The target is the bacterial molybdopterin-guanine dinucleotide biosynthesis protein A, possibly a single domain of it: MDRDVVDVTRTGEYRLRLKFQDGTVGELDFAGFLSFSGVFAPLKDPAEFAKVRVDPELGTVVWPNGADLDPYVLYSRVTGAPLPGQA

The starting design is a 76-residue minibinder: QSEEERYLELLKKDVKLGVEKLASMPNVKKKFLYKLFAEMSPEDRKIFVKEAKKNKKLKRLVFAGLGSGFYNVYAQ

The predicted pose of the binder on its target:
Amino acid sequence: MDRDVVDVTRTGEYRLRLKFQDGTVGELDFAGFLSFSGVFAPLKDPAEFAKVRVDPELGTVVWPNGADLDPYVLYSRVTGAPLPGQA
Amino acid sequence: QSEEERYLELLKKDVKLGVEKLASMPNVKKKFLYKLFAEMSPEDRKIFVKEAKKNKKLKRLVFAGLGSGFYNVYAQ
């Protein structure tokens, strides 16, 4: 089942509100969620983190440096539902 | 009888063979990888990442930003 992100709003320094294609909405604080290593290291700068956008072809959030997040993981974190392979 | 469904069944049976098959496929889409990882058990994801790092094409997926899904899988 697809878990496309269709909208993103920055609600804090590292906080994002996400809307999914099924109408689910939730917020995550990425300061505790991401380690900010590798491709995510530049995103520790709040100005770079703020450049987040939805990529409609991927169905998830992306940053200009090519970083992205797995929409199934985002959905699981927002809803508390396990990933399909864990159920 | 989709090719994606067949691939998922192969991967569930033998993760190493699934990785080898994936490495030989042209034009693997990143969106398909998200679905693939969502369907895998935590144990199979760990094996998948270990085997994928041995392949030059798939190793780039792990280290060049495409691997955000891999990172989140390890955090589970």

The site includes the target's acidic D4, D68 and D70 and the nonpolar surfaces of L58, P71, Y72 and P84. The binder's third helix lies across it, presenting K30, K31, Y34, K35 and A38, while its fifth helix reaches target F40. All structures and binding effects here are model predictions and should not be taken as experimental findings.

## Step 1: Positions 65 and 68

With G65->A and S68->A, the binder is predicted to bind about as tightly as before. Binder position 65 loses its faint contacts, while A68 rests against target F40 as the serine did. In this pose the serine hydroxyl seems dispensable. Neither edit is kept.

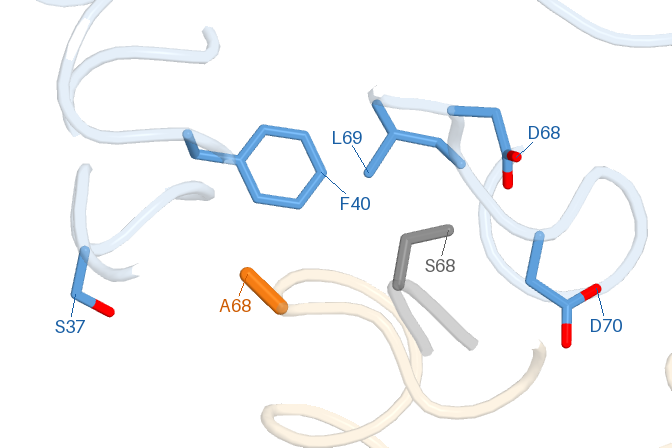
S68->A near target F40, D68 and L69, with the old side chain gray, the new one orange and target residues blue. Only one of the repeated predictions is pictured each time, with dashes for its possible hydrogen bonds; a bond that most other predictions lack is treated as absent in the text.

## Step 2: Position 31

With K31->M, the predicted interaction suffers greatly. Binder K31 forms a salt bridge with target D4 and lies against L58. Methionine has similar reach but no charge, so the missing bridge is a plausible cause, although the variant has no reliable pose to inspect. Lysine stays.

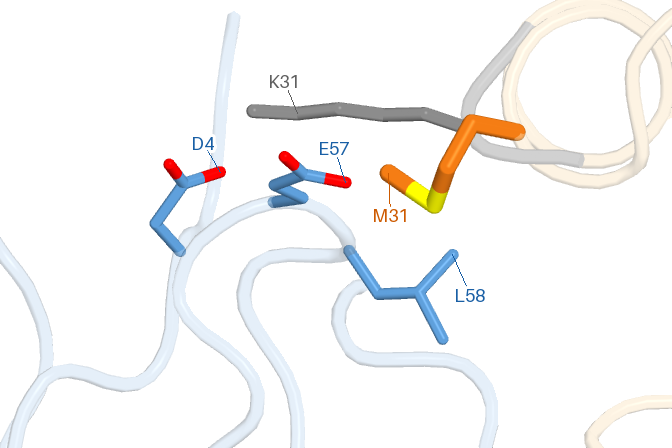
K31->M near target D4, E57 and L58, with the variant laid onto the earlier pose.

## Step 3: Position 39

I'd call E39->T neutral for predicted binding. The binder's glutamate only grazes target P84 and G85, and threonine grazes G85 alone. Little is at stake in the exchange, and it is not kept.

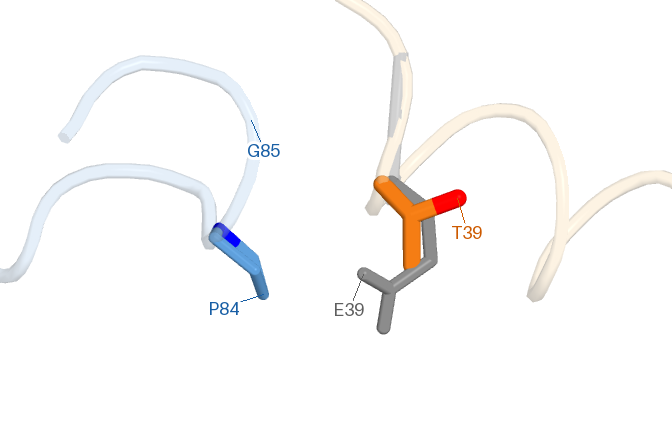
E39->T beside target P84 and G85.

## Step 4: Positions 34 and 39

Carrying Y34->F and E39->Y, the binder is improved in predicted binding. Binder F34 gives up a hydrogen bond to target D68 and contact with T60, but still packs against L58, D70, P71 and Y72. Binder Y39 lays its ring on target P84 and hydrogen-bonds to the backbone of M1, and binder K35 gains a salt bridge with target D2. The credit cannot be divided here, and both edits enter the best design so far.

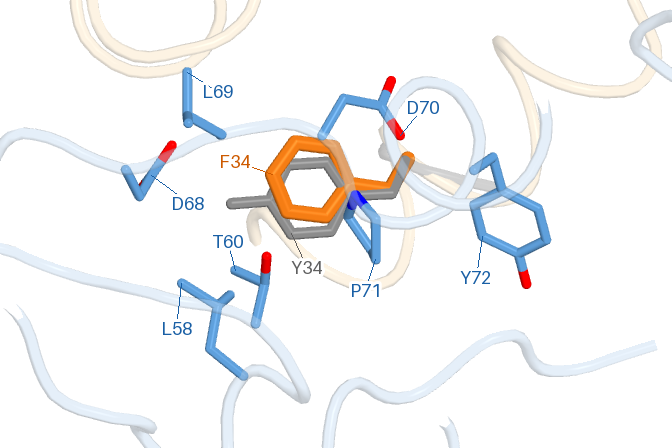
Y34->F among target L58, D68, D70, P71 and Y72.

## Step 5: Position 31

With K31->V, the binder is predicted to bind less tightly. Valine touches target M1 and L58 but cannot pair with D4, and binder K35 loses its bridge to target D2. Two uncharged replacements have now fallen short, suggesting that the positive charge matters. Lysine stays.

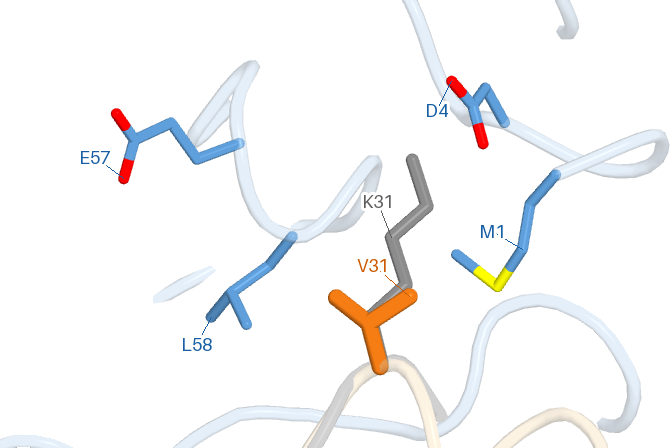
K31->V near target M1, D4 and L58.

## Step 6: Position 34

With F34->W, the predicted interaction is essentially unaffected. The larger ring keeps phenylalanine's contacts and adds target T60 and D68, while binder K30 stops packing against D68. There seems to be room for tryptophan but no net reward, so F34 remains.

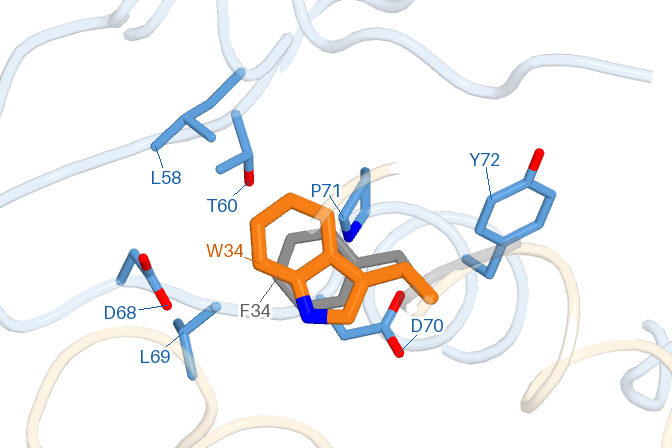
F34->W among target L58, T60, D68, P71 and Y72.

## Step 7: Positions 30 and 70

I'd call K30->F with F70->D a heavy loser for predicted binding. Binder K30 had a salt bridge with target D68, and binder F70 sat against target F33, L69, V73 and L74. One edit removes a charge pair and the other puts charge on a hydrophobic patch. Either could be responsible, and no dependable pose emerges. Both are discarded.

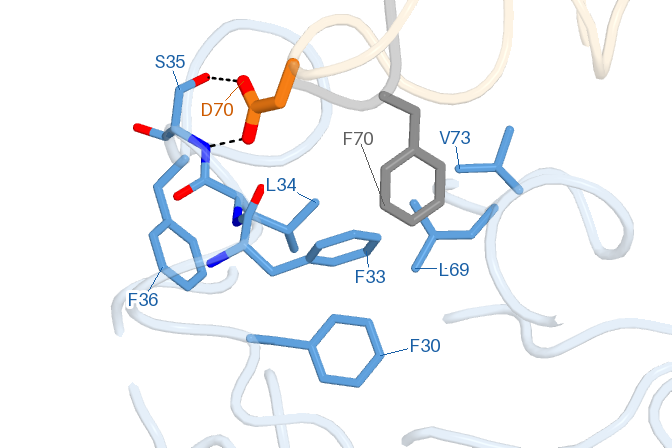
F70->D near target F33, L34, L69 and V73.

## Step 8: Position 65

Carrying G65->A, the binder is greatly improved in predicted binding. The glycine's backbone hydrogen bond to target D68 disappears, and alanine merely brushes D70. However, the pose shifts, and binder S68 now hydrogen-bonds to both the side chain and backbone of target D68. This apparently outweighs binder Y74 leaving target V73 and L83, and binder E4 approaching the like-charged target D2.

Alanine favors helices more than glycine does and may help seat the fifth helix. In step 1, the same edit came without the serine and before the edits at 34 and 39, which may explain the difference. A65 joins the best design so far.

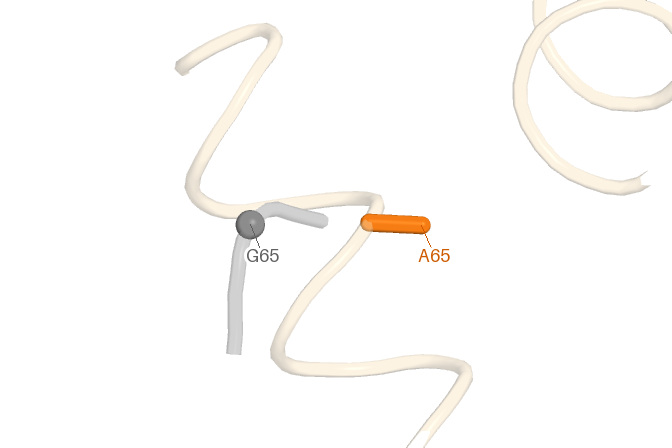
G65->A with the old binder laid onto the new pose and no target residue close enough to draw.

## Step 9: Position 34

With F34->Y, the binder is predicted to bind much less tightly. Tyrosine hydrogen-bonds to target D68 but leaves L58, while binder S68 loses its bonds to the backbones of target D68 and D70. A new hydrogen bond can evidently come at the expense of existing contacts. F34 stays.

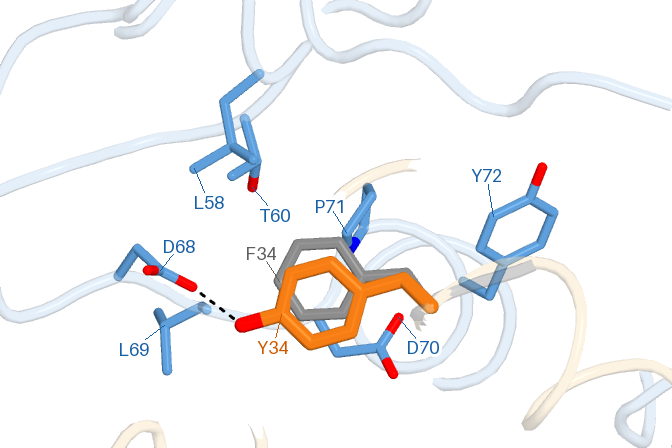
F34->Y among target L58, D68, D70, P71 and Y72.

## Step 10: Position 8

With L8->I, the predicted interaction is about the same. Neither side chain in the binder's first helix makes lasting contact with the target, consistent with the lack of effect. Leucine stays.

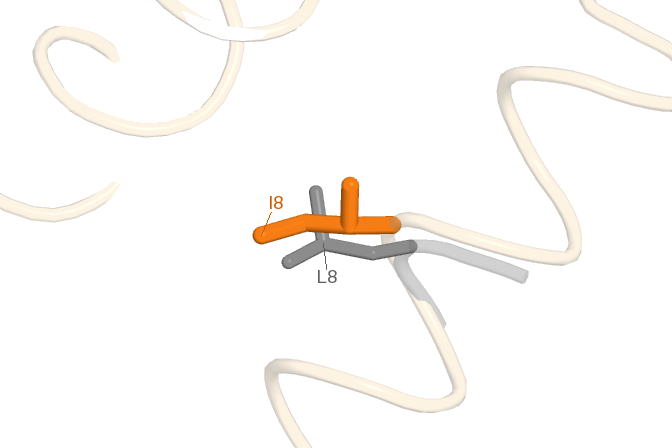
L8->I, with no target residue close enough to draw.

## Step 11: Positions 34 and 64

I'd call F34->Y with A64->S a loser for predicted binding. Binder position 64 stays clear of the target. Y34 keeps the ring's packing and bonds to target D68, so the contacts do not explain the decline, though step 9 makes tyrosine the likelier cause. Neither edit is kept.

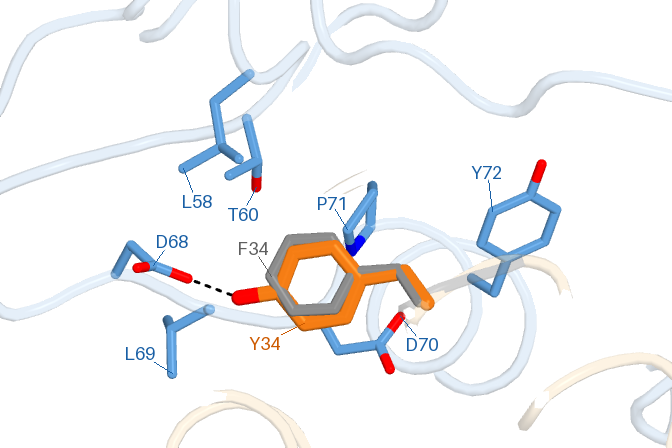
F34->Y, made alongside A64->S, near target L58, D68 and Y72.

## Step 12: Position 34

Carrying F34->L, the binder is impaired in predicted binding. Leucine only skims target L58, D70, P71 and Y72, and binder S68 loses its bond to the backbone of target D68. Hydrophobicity alone seems insufficient without the breadth of an aromatic ring. F34 stays.

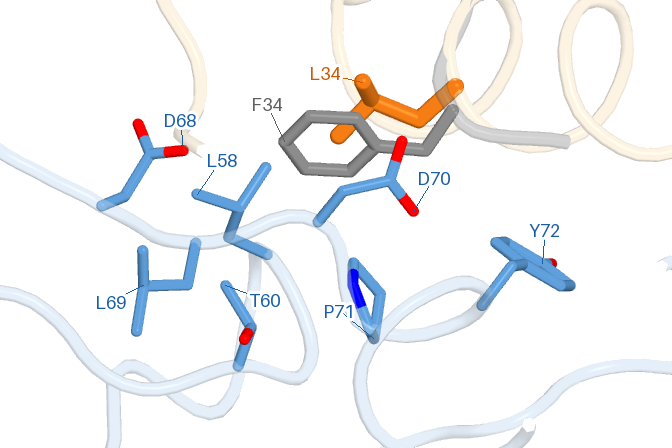
F34->L among target L58, D70, P71 and Y72.

## Step 13: Positions 20 and 34

With E20->K and F34->Y, the binder is predicted to bind less tightly. Binder position 20 has no stable target contact with either charge. Y34 again bonds to target D68 and leaves L58, echoing step 9, although the two edits are not separated here. Both are dropped.

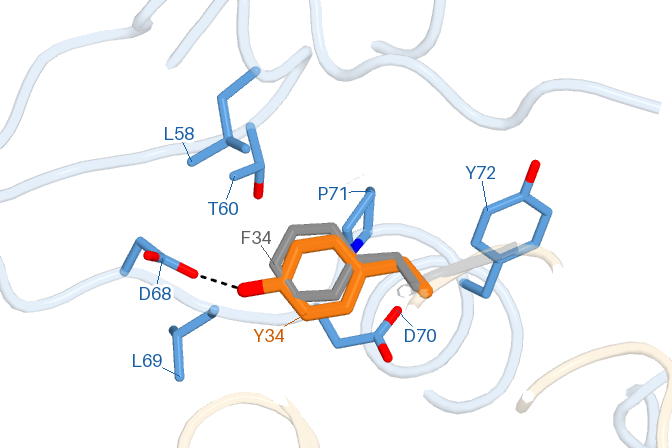
F34->Y, made alongside E20->K, near target L58, D68 and P71.

## Step 14: Positions 34 and 68

With F34->Y and S68->A, the predicted interaction suffers greatly. Binder A68 loses all the serine's contacts with target D68, L69 and D70 and only grazes F40, which binder F70 no longer packs against. Y34 again bonds to target D68. Tyrosine alone caused a large drop, so the cost of losing serine is uncertain. Neither edit is kept.

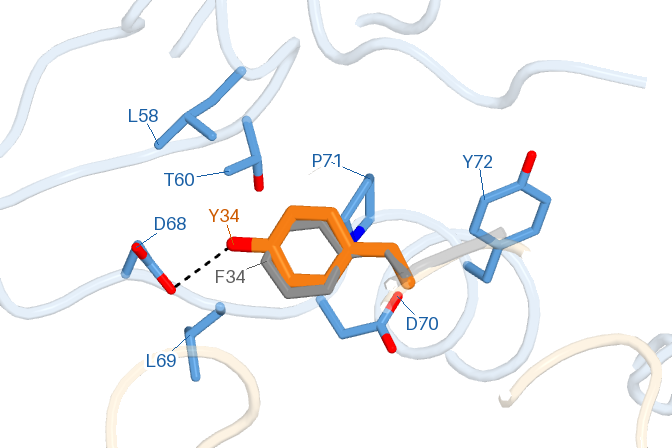
F34->Y, made alongside S68->A, near target D68, L69 and D70.

## Step 15: Position 39

I'd call Y39->K a heavy loser for predicted binding. Lysine makes only glancing contact with target P84 and G85 and loses the bond to M1. The pose shifts, and binder S68 loses both hydrogen bonds to target D68. The tyrosine may therefore help hold the whole arrangement in place, and it stays.

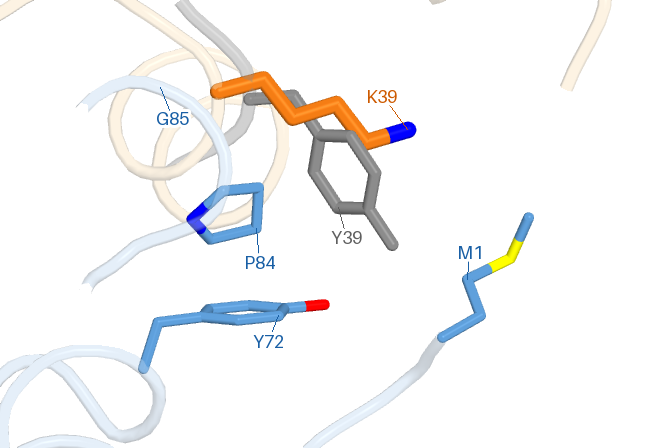
Y39->K near target M1, P84 and G85.

## Step 16: Position 30

Carrying K30->Y, the binder is impaired in predicted binding. Tyrosine packs against target L58 and D68, but replaces the salt bridge to D68 with a hydrogen bond. The pose moves, costing binder Y39 its bond to target M1 and binder S68 one of its bonds to target D68. A positive charge seems better suited here, and K30 stays.

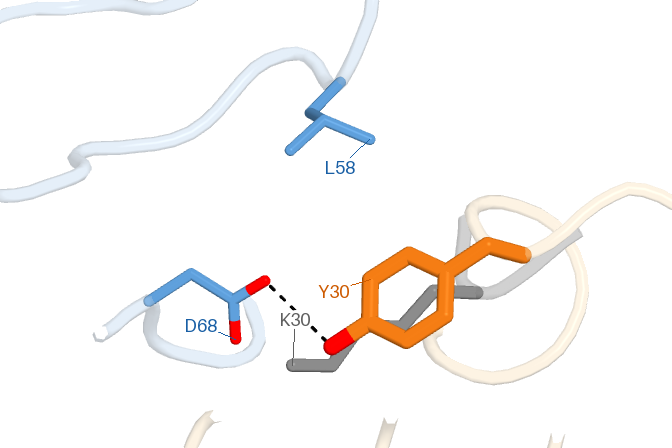
K30->Y beside target L58 and D68.

## The resulting design

The best design overall comes from step 8 and carries Y34->F, E39->Y and G65->A: QSEEERYLELLKKDVKLGVEKLASMPNVKKKFLFKLFAYMSPEDRKIFVKEAKKNKKLKRLVFAALGSGFYNVYAQ

It is predicted to bind far better than the start, with a confidently modelled interface.

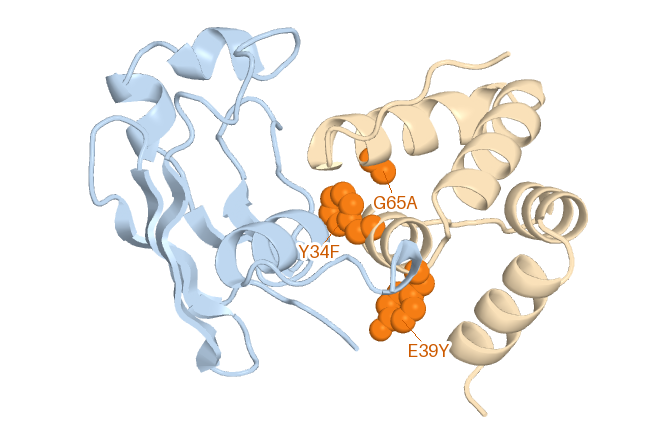
The final complex, with the target pale blue, the binder pale orange and side chains that differ from the start as orange spheres.

## What this target wants

The predictions favor binder lysines at 30, 31 and 35, paired with target D68, D4 and D2, with the most direct evidence at 31. Binder position 34 needs a broad aromatic side chain against target L58, P71 and Y72, either phenylalanine or tryptophan. Tyrosine at 39 suits target P84 and the backbone of M1.

In the binder's fifth helix, the favored combination is alanine at 65 with serine at 68, which hydrogen-bonds to target D68 and D70. Binder F70 covers target F33, L34, F40 and L69, where a hydrophobic side chain looks appropriate, though it was never tested alone.

The predictions argue against removing the positive charge at binder positions 30 or 31, placing leucine or tyrosine at 34, or putting lysine at 39. They also favor judging each new hydrogen bond by what happens to the rest of the interface.